Reading a nanobody interface with a DUF2288 protein

The target is a DUF2288 domain-containing protein from the bacterial family Alcanivoracaceae. Its binding site spans helices, strands and loops, mixing hydrophobic side chains with charged ones and exposed backbone.

Target sequence: MAEPDDRALLKAKLNQETARADWRELQPFFARGQTVAVAGDLDLIEVAVAFAEDRVEQIRQWRAQGRVDAVSDDQARGWFDAGQDMWTLVVKPWVLVQPVRPH

Starting nanobody: QVQLQESGGGLVQPGGSLRLSCAASGFTFSNNAMYWVRQAPEKGLEWVSTIGGGGSFTYYKDSVKGRFTVSRDNAKNTLYLQMNSLKPEDAAQYYCATKLDNFDPELYRGQGTQVTVSS

Computed backbone of the complex, before any changes:
């Protein structure tokens, strides 16, 4: 059973590693099928913890809801054309991405 | 059963050309992005190229851009790699590959076809 302070340390590390990047810079990862779109209403850190802990059932539930999915060709095209800024977080081999919302 | 069968490899001189083919079966080919990866002796697998399911998105490793062209014929369930201006560093076993689950970190690949570039 994971201890609460171990997960808190993981979250702190993941929060420190979260970066902002233009989607156009992420094309090598998209080309390799490594990019995962995270819906804007989800906490990117919570999703990253689920990937880091290999929480297969939680990820399947988010996929079924359409809230966590591989970046589609249509999303990628739209983000490329717009120069969309992304919150990014690497949980190898995955790059989790979430659009930076405008004010 | 998912099957990927590569062909078209061979021995060429530097500057030569080869066209690789990959026959796919056992899945809905047009739904899957397809990949070319390669492995030289004593090296890991290296990504070379990606083509989207519809064929309109293509991506290439920087060192092969302008020399290699990936394409697919969804009516024939076939993936292609046209390799021009081959260099000794392109010599490798070439595999076509796909993801059977988008969140599986490993690609499903065929047995490959050997490309040898003579010195």
């Amino acid at each position: 059973m994971a201890e609460p302070d171990d997960r808190a340390l993981l979250k702190a590390k993941l929060n420190q590693e979260t970066a902002r990047a233009d989607w156009r810079e992420l094309q090598p990862f998209f080309a390799r099928g490594q990019t995962v779109a995270v819906a804007g209403d989800l906490d990117l850190i919570e999703v990253a913890v689920a990937f880091a802990e290999d929480r297969v059932e939680q990820i399947r539930q988010w996929r079924a809801q359409g809230r966590v999915d591989a970046v589609s060709d249509d999303q990628a095209r739209g983000w490329f054309d717009a120069g969309q800024d992304m919150w990014t977080l690497v949980v190898k081999p995955w790059v989790l991405v979430q659009p930076v919302r405008p004010h | 059963q998912v099957q990927l069968q590569e062909s078209g490899g061979g021995l060429v001189q530097p500057g030569g050309s080869l066209r690789l083919s990959c026959a796919a079966s056992g899945f809905t080919f047009s739904n899957n992005a397809m990949y070319w990866v390669r492995q030289a002796p004593e090296k890991g697998l290296e990504w070379v190229s990606t083509i989207g399911g519809g064929g309109s998105f293509t991506y290439y490793k920087d060192s092969v851009k302008g020399r290699f062209t990936v394409s697919r014929d969804n009516a024939k369930n076939t993936l292609y790699l046209q390799m021009n201006s081959l260099k000794p560093e392109d010599a490798a076993q070439y595999y076509c590959a796909t993801k059977l689950d988008n969140f599986d970190p490993e690609l499903y690949r065929g047995q490959g076809t050997q490309v040898t570039v003579s010195s």

Numbering runs sequentially along each chain and follows no antibody scheme. However plausible they look, all structures and binding effects here are computed, not measured.

In the starting binder, Y35 of CDR1, framework W47, and T50 and Y59 of CDR2 gather around target A31 and R32, while binder F57 lies against target D73 and R77. CDR3 covers target G33, R63, A70, W94 and their neighbours. Each variant is made from the best design so far, called the parent, and compared with it.

1. Q: Is predicted binding tighter or looser after A33R? A: Tighter. Alanine at this CDR1 position makes no lasting contact. Arginine rests on target F30, hydrogen-bonds to the backbone of V71 and forms a salt bridge with D73, so its reach and positive charge probably both help. Binder F57 also trades target R77 for F30. A33R is carried forward.

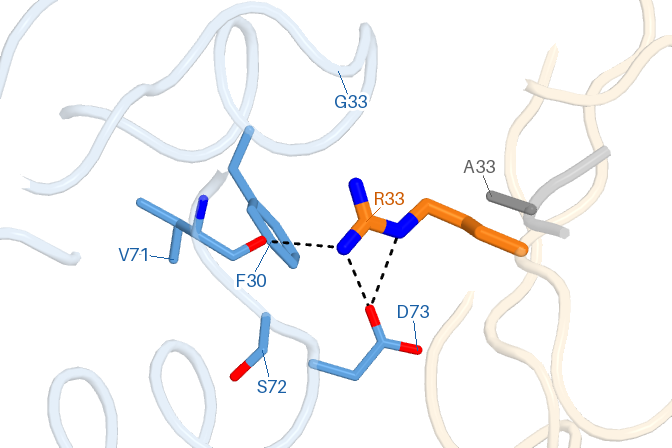
A33R near target F30, V71 and D73, with the old side chain gray, the new one orange and target residues blue. Here and below, any dashes link polar atoms that lie close in one sampled model; only those that persist from model to model count as bonds in the text.

2. Q: Does N102Q favour modelled binding or disfavour it? A: Strongly disfavours it. In the parent, this CDR3 asparagine sits against target A70. Glutamine keeps the amide and adds just one methylene, yet the variant cannot be placed reliably on the target. The contacts do not explain so large a loss. N102 stays.

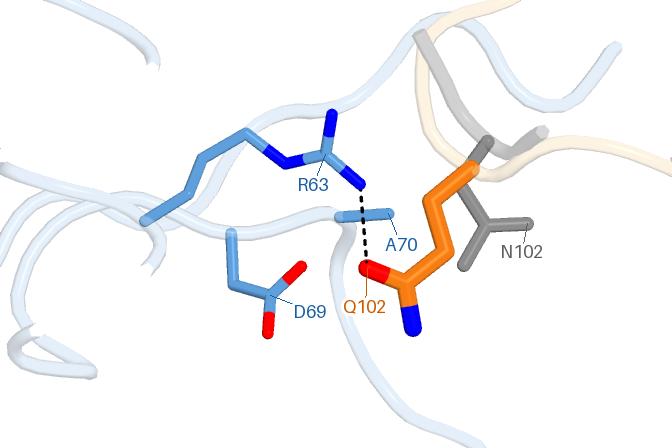
N102Q beside target R63, D69 and A70.

3. Q: Is binding expected to be better after T50Y, or not? A: Not. It is far worse. Binder T50 touches target A31 and hydrogen-bonds to its backbone. With tyrosine, no dependable binding arrangement emerges, perhaps because a large ring cannot fit where a short side chain approaches the backbone so closely. T50 is retained.

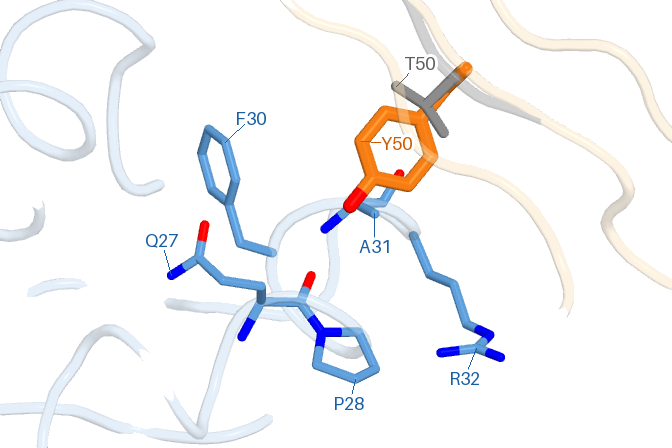
T50Y laid onto the parent's pose, near target Q27, F30, A31 and R32.

4. Q: Tighter or looser in the prediction after R33N? A: Much looser. The parent's arginine engages target F30, V71 and D73, whereas the asparagine variant's position on the target is uncertain. A short, neutral amide presumably supplies neither the reach nor the charge. The parent keeps R33.

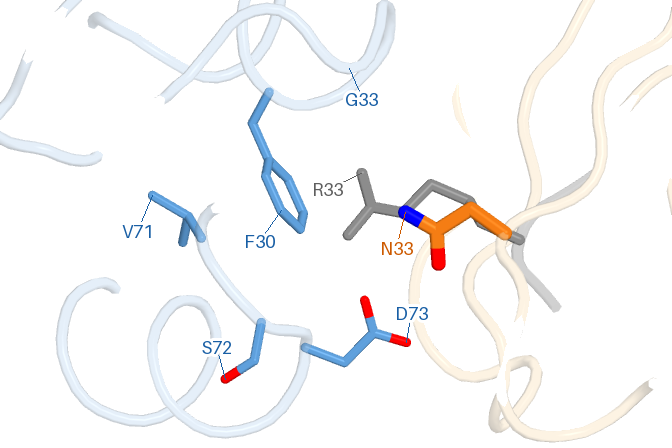
R33N with target F30, V71 and D73.

5. Q: Is N102F predicted to favour binding or disfavour it? A: It disfavours it. Where asparagine meets only target A70, phenylalanine also spreads over G33, Q34, T35 and W94. Binder R33 gains a hydrogen bond to the target F30 backbone, but binder K99 stops resting on target G33, and binder F103 loses target I59 and V68. The ring may make its contacts at its neighbours' expense. N102 remains.

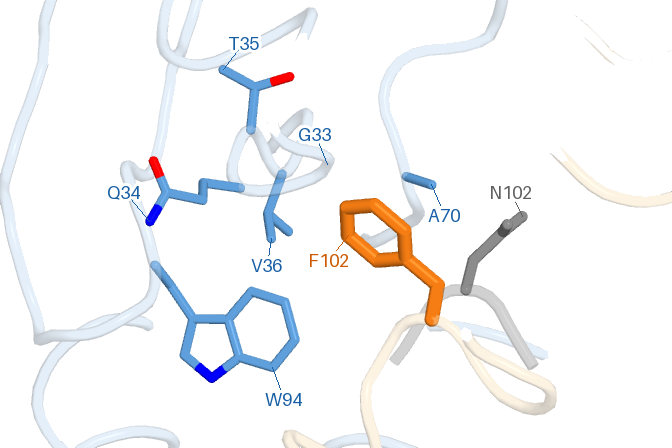
N102F among target G33, Q34, T35, A70 and W94.

6. Q: Is computed binding better after F103L, or not? A: Better, yes, by a wide margin. This CDR3 residue occupies a largely hydrophobic patch. Leucine keeps phenylalanine's contacts with target V36, R63, D69 and A70, gives up F51, I59 and V68, and adds W94. A smaller aliphatic side chain may settle here more comfortably than a rigid ring. F103L joins the parent.

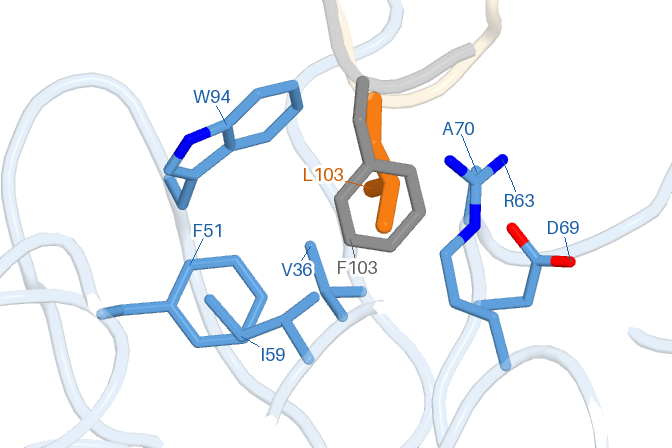
F103L among target V36, F51, I59, R63, A70 and W94.

7. Q: Should we expect tighter or looser binding after D101S? A: Looser. The CDR3 aspartate forms a salt bridge with target R63, which serine only grazes. Binder N102 gains packing and a hydrogen bond with target D69, but these apparently do not make up for the lost charge pair. D101 stays.

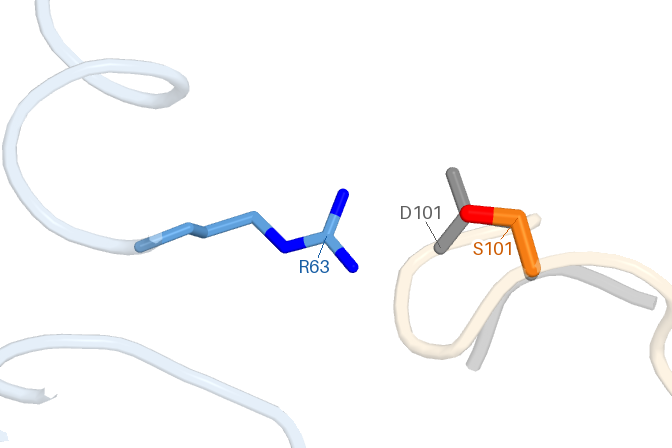
D101S beside target R63.

8. Q: Does Y35I+F57W+D104W favour predicted binding or disfavour it? A: Disfavours it, heavily. In the parent, Y35 lies on target R32, F57 on target F30 and D73, and D104 of CDR3 just brushes target W94. The variant yields no trustworthy complex, and the cost cannot be assigned to any one substitution. None is kept.

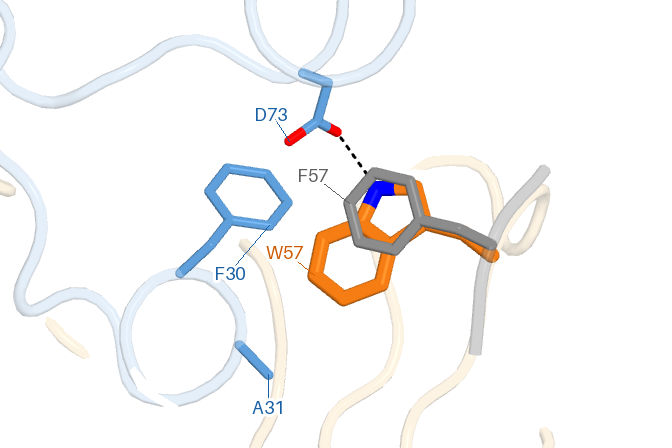
F57W, one of the three substitutions, near target F30, A31 and D73.

9. Q: Is modelled binding better after G52D+G53K+P105V, or not? A: Better, yes. In CDR2, K53 keeps glycine's backbone hydrogen bond to target D73 and adds a salt bridge with D74. Binder D52 puts a like charge near target D73, which glycine hardly touches. In CDR3, V105 covers target P93 and W94 as proline does. Binder F57 moves from target F30 and D73 to R77, and binder Y59 loses its hydrogen bond to target Q27. The new salt bridge is a plausible benefit, but this variant cannot separate the substitutions. All three go forward.

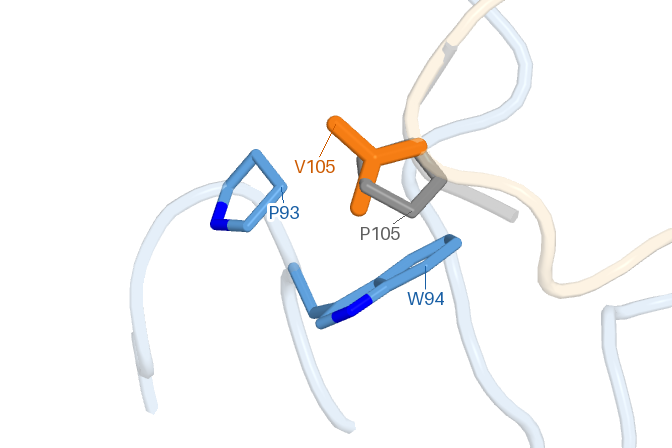
P105V, one of the three substitutions, beside target P93 and W94.

10. Q: Tighter or looser computed binding after R33M+D52P+Y59E? A: Far looser. Methionine keeps target F30 but loses arginine's bonds to V71 and D73. Proline replaces the like charge near target D73 with packing, and glutamate holds target A31 without tyrosine's contact to F30. Binder K53 and V105 lose target D74 and W94 respectively, while binder S56 and F57 pick up target R77 and F80. The lost salt bridges may matter, though no substitution is isolated. The parent stands.

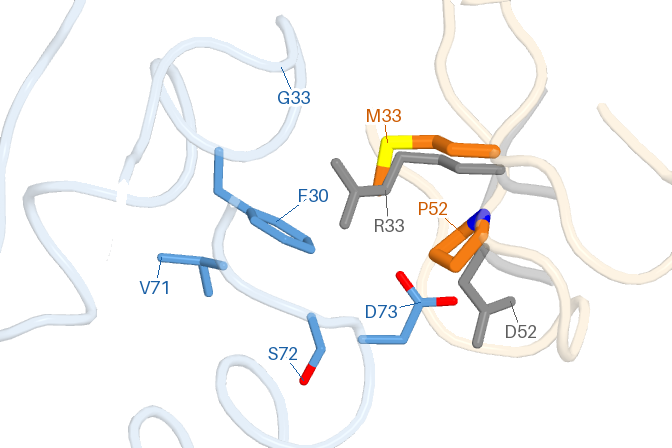
R33M and D52P near target F30, V71 and D73.

11. Q: Is K99V expected to favour binding or disfavour it? A: It disfavours it greatly. The CDR3 lysine lies against target G33 and hydrogen-bonds to its backbone, while valine makes no stable contact. Binder R33 also exchanges its usual interactions with target F30, V71 and D73 for a hydrogen bond to the F30 backbone. The long lysine may therefore help position the wider interface. K99 is retained.

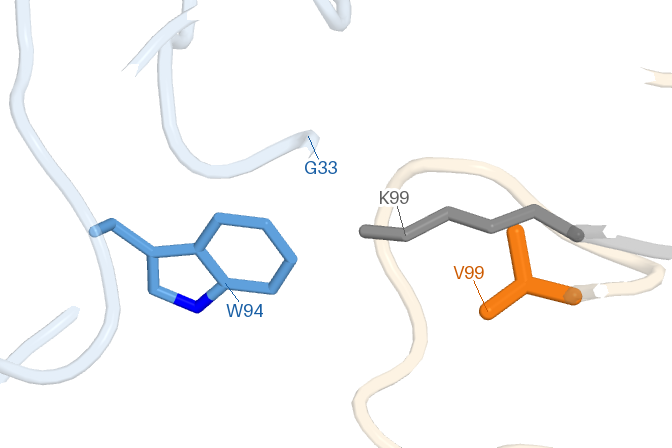
K99V with target G33 and W94.

12. Q: Is predicted binding better after K53Q, or not? A: No, it is worse. Glutamine only skims target D73, losing both the backbone hydrogen bond there and the salt bridge with D74. Binder R33 also shifts its hydrogen bond from target V71 to F30. This single change suggests that a positive charge at binder position 53 suits the acidic pair. K53 stays.

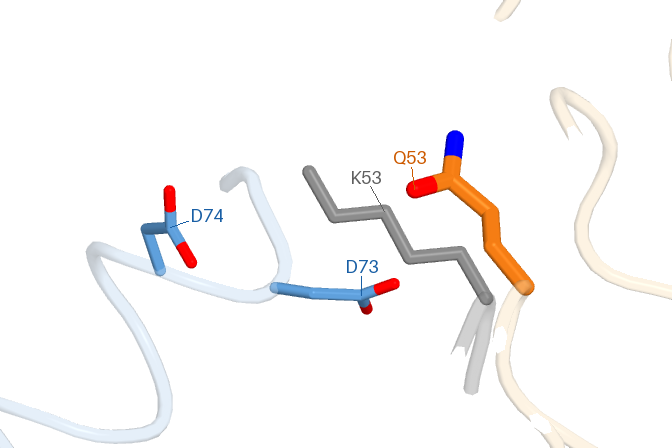
K53Q beside target D73 and D74.

13. Q: Tighter or looser modelled binding after L103M? A: Neither, really. In the current parent, leucine touches target R63, A70 and W94. Methionine keeps these and reaches V36, F51 and D69 as well. Both aliphatic side chains seem to suit the patch, and the wider contact brings no evident advantage. The parent keeps L103.

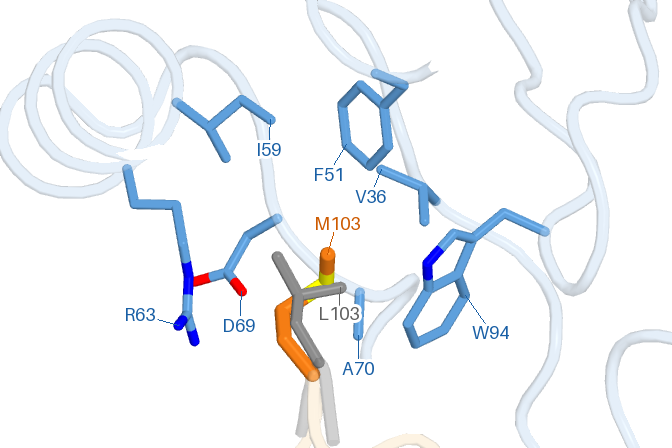
L103M among target V36, F51, R63, D69, A70 and W94.

14. Q: Does R33H favour computed binding or disfavour it? A: Disfavours it. Histidine hydrogen-bonds to target D73 but lacks arginine's salt bridge and its contacts with target F30 and V71. Binder K53 also loses its bonds to target D73 and D74. A shorter, mostly neutral ring appears to be only a partial substitute. R33 remains.

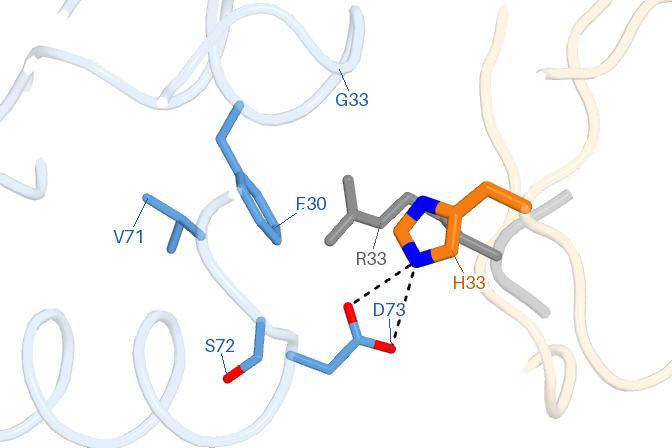
R33H near target F30, V71 and D73.

15. Q: Is binding predicted to be better after Y35Q+T50F+L103E, or not? A: Not. It is much worse. The parent's residues meet target R32, A31 and the patch around A70 and W94, respectively, while the variant has no reliable placement. Losing a ring, crowding the backbone and burying a charge could each hurt, but their effects cannot be told apart. All are discarded.

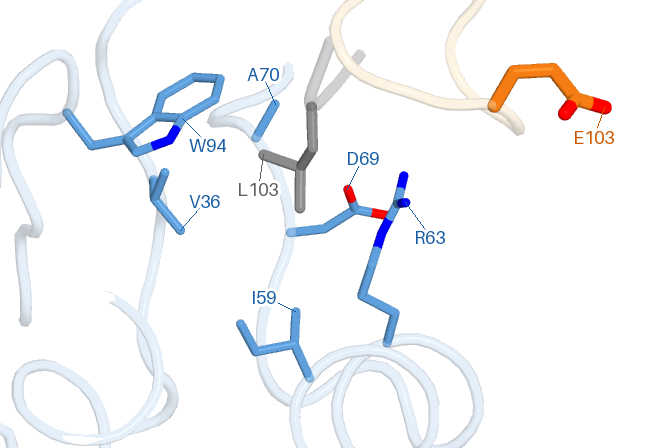
L103E, with the variant laid onto the parent's pose, among target V36, R63, D69, A70 and W94.

16. Q: Is expected binding tighter or looser after R33Y? A: Looser. Tyrosine leans on target D73 and hydrogen-bonds to it, but arginine's salt bridge and contacts with target F30 and V71 disappear. Binder D52 no longer sits close to target D73, yet binder K53 loses its bonds to target D73 and D74. As with histidine, a hydrogen bond seems not to replace a long, charged side chain. R33 stays.

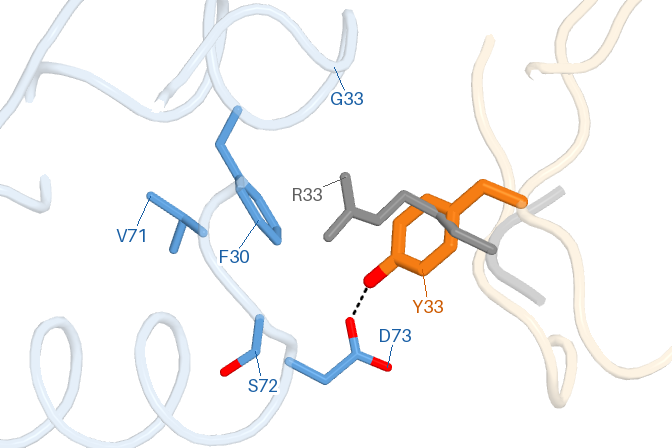
R33Y with target F30, V71 and D73.

17. Q: Does Y35V favour binding in the prediction or disfavour it? A: Sharply disfavours it. Tyrosine rests against target R32, whereas valine has no consistent partner. Binder R33 also gives up its usual interactions with target F30, V71 and D73 for a hydrogen bond to the F30 backbone. The broad ring probably both supports the target's arginine and helps seat CDR1. Y35 is kept.

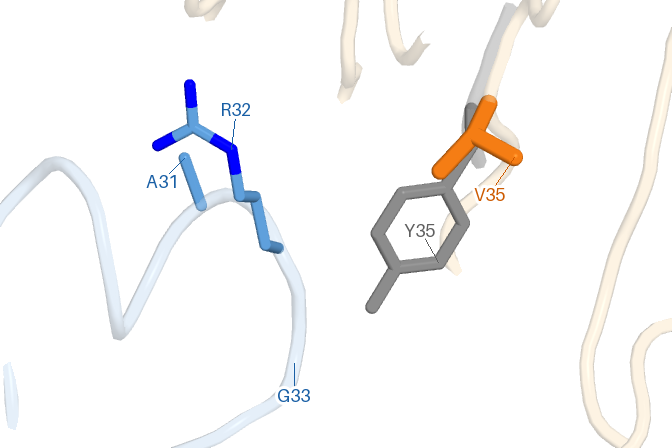
Y35V beside target A31, R32 and G33.

18. Q: Is modelled binding better after F57K, or not? A: Not better; about the same. The CDR2 phenylalanine lies against target R77, while lysine makes only glancing contact with target F80. The ring's contact apparently contributes little in this parent, which stays unchanged.

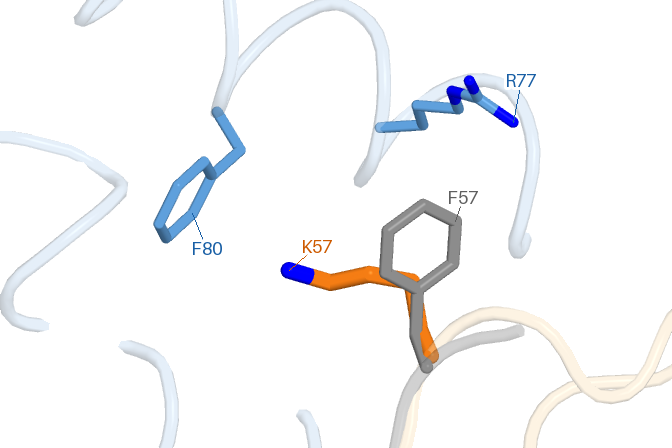
F57K near target R77 and F80.

The best design overall is variant 9, carrying A33R+G52D+G53K+F103L+P105V. It is predicted to bind far better than the starting nanobody, and its interface is modelled with confidence.

Final sequence: QVQLQESGGGLVQPGGSLRLSCAASGFTFSNNRMYWVRQAPEKGLEWVSTIDKGGSFTYYKDSVKGRFTVSRDNAKNTLYLQMNSLKPEDAAQYYCATKLDNLDVELYRGQGTQVTVSS

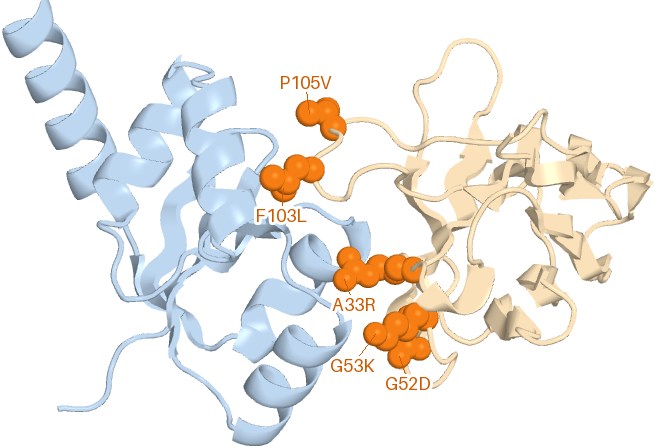
The whole final complex, with the target pale blue, the binder pale orange and side chains that differ from the start as orange spheres.

What does this target want from a binder? The predictions favour complementary charges: long, positive side chains at binder positions 33 and 53 for target D73 and D74, and aspartate at binder 101 for target R63. Along target A31, R32 and G33, they favour the binder's small, hydrogen-bonding T50, aromatic Y35 and far-reaching K99. Leucine or methionine suits binder position 103, and asparagine fares best of the residues tried at 102. Binder position 57 tolerates lysine, while the separate contributions of binder D52 and V105 remain unknown.

The predictions argue against shorter, neutral replacements for binder R33, K53, K99 or D101, a small side chain at binder 35, and bulky rings at binder 50, 102 or 103. Touching more of the target is not enough in itself, particularly when neighbouring residues lose their own contacts.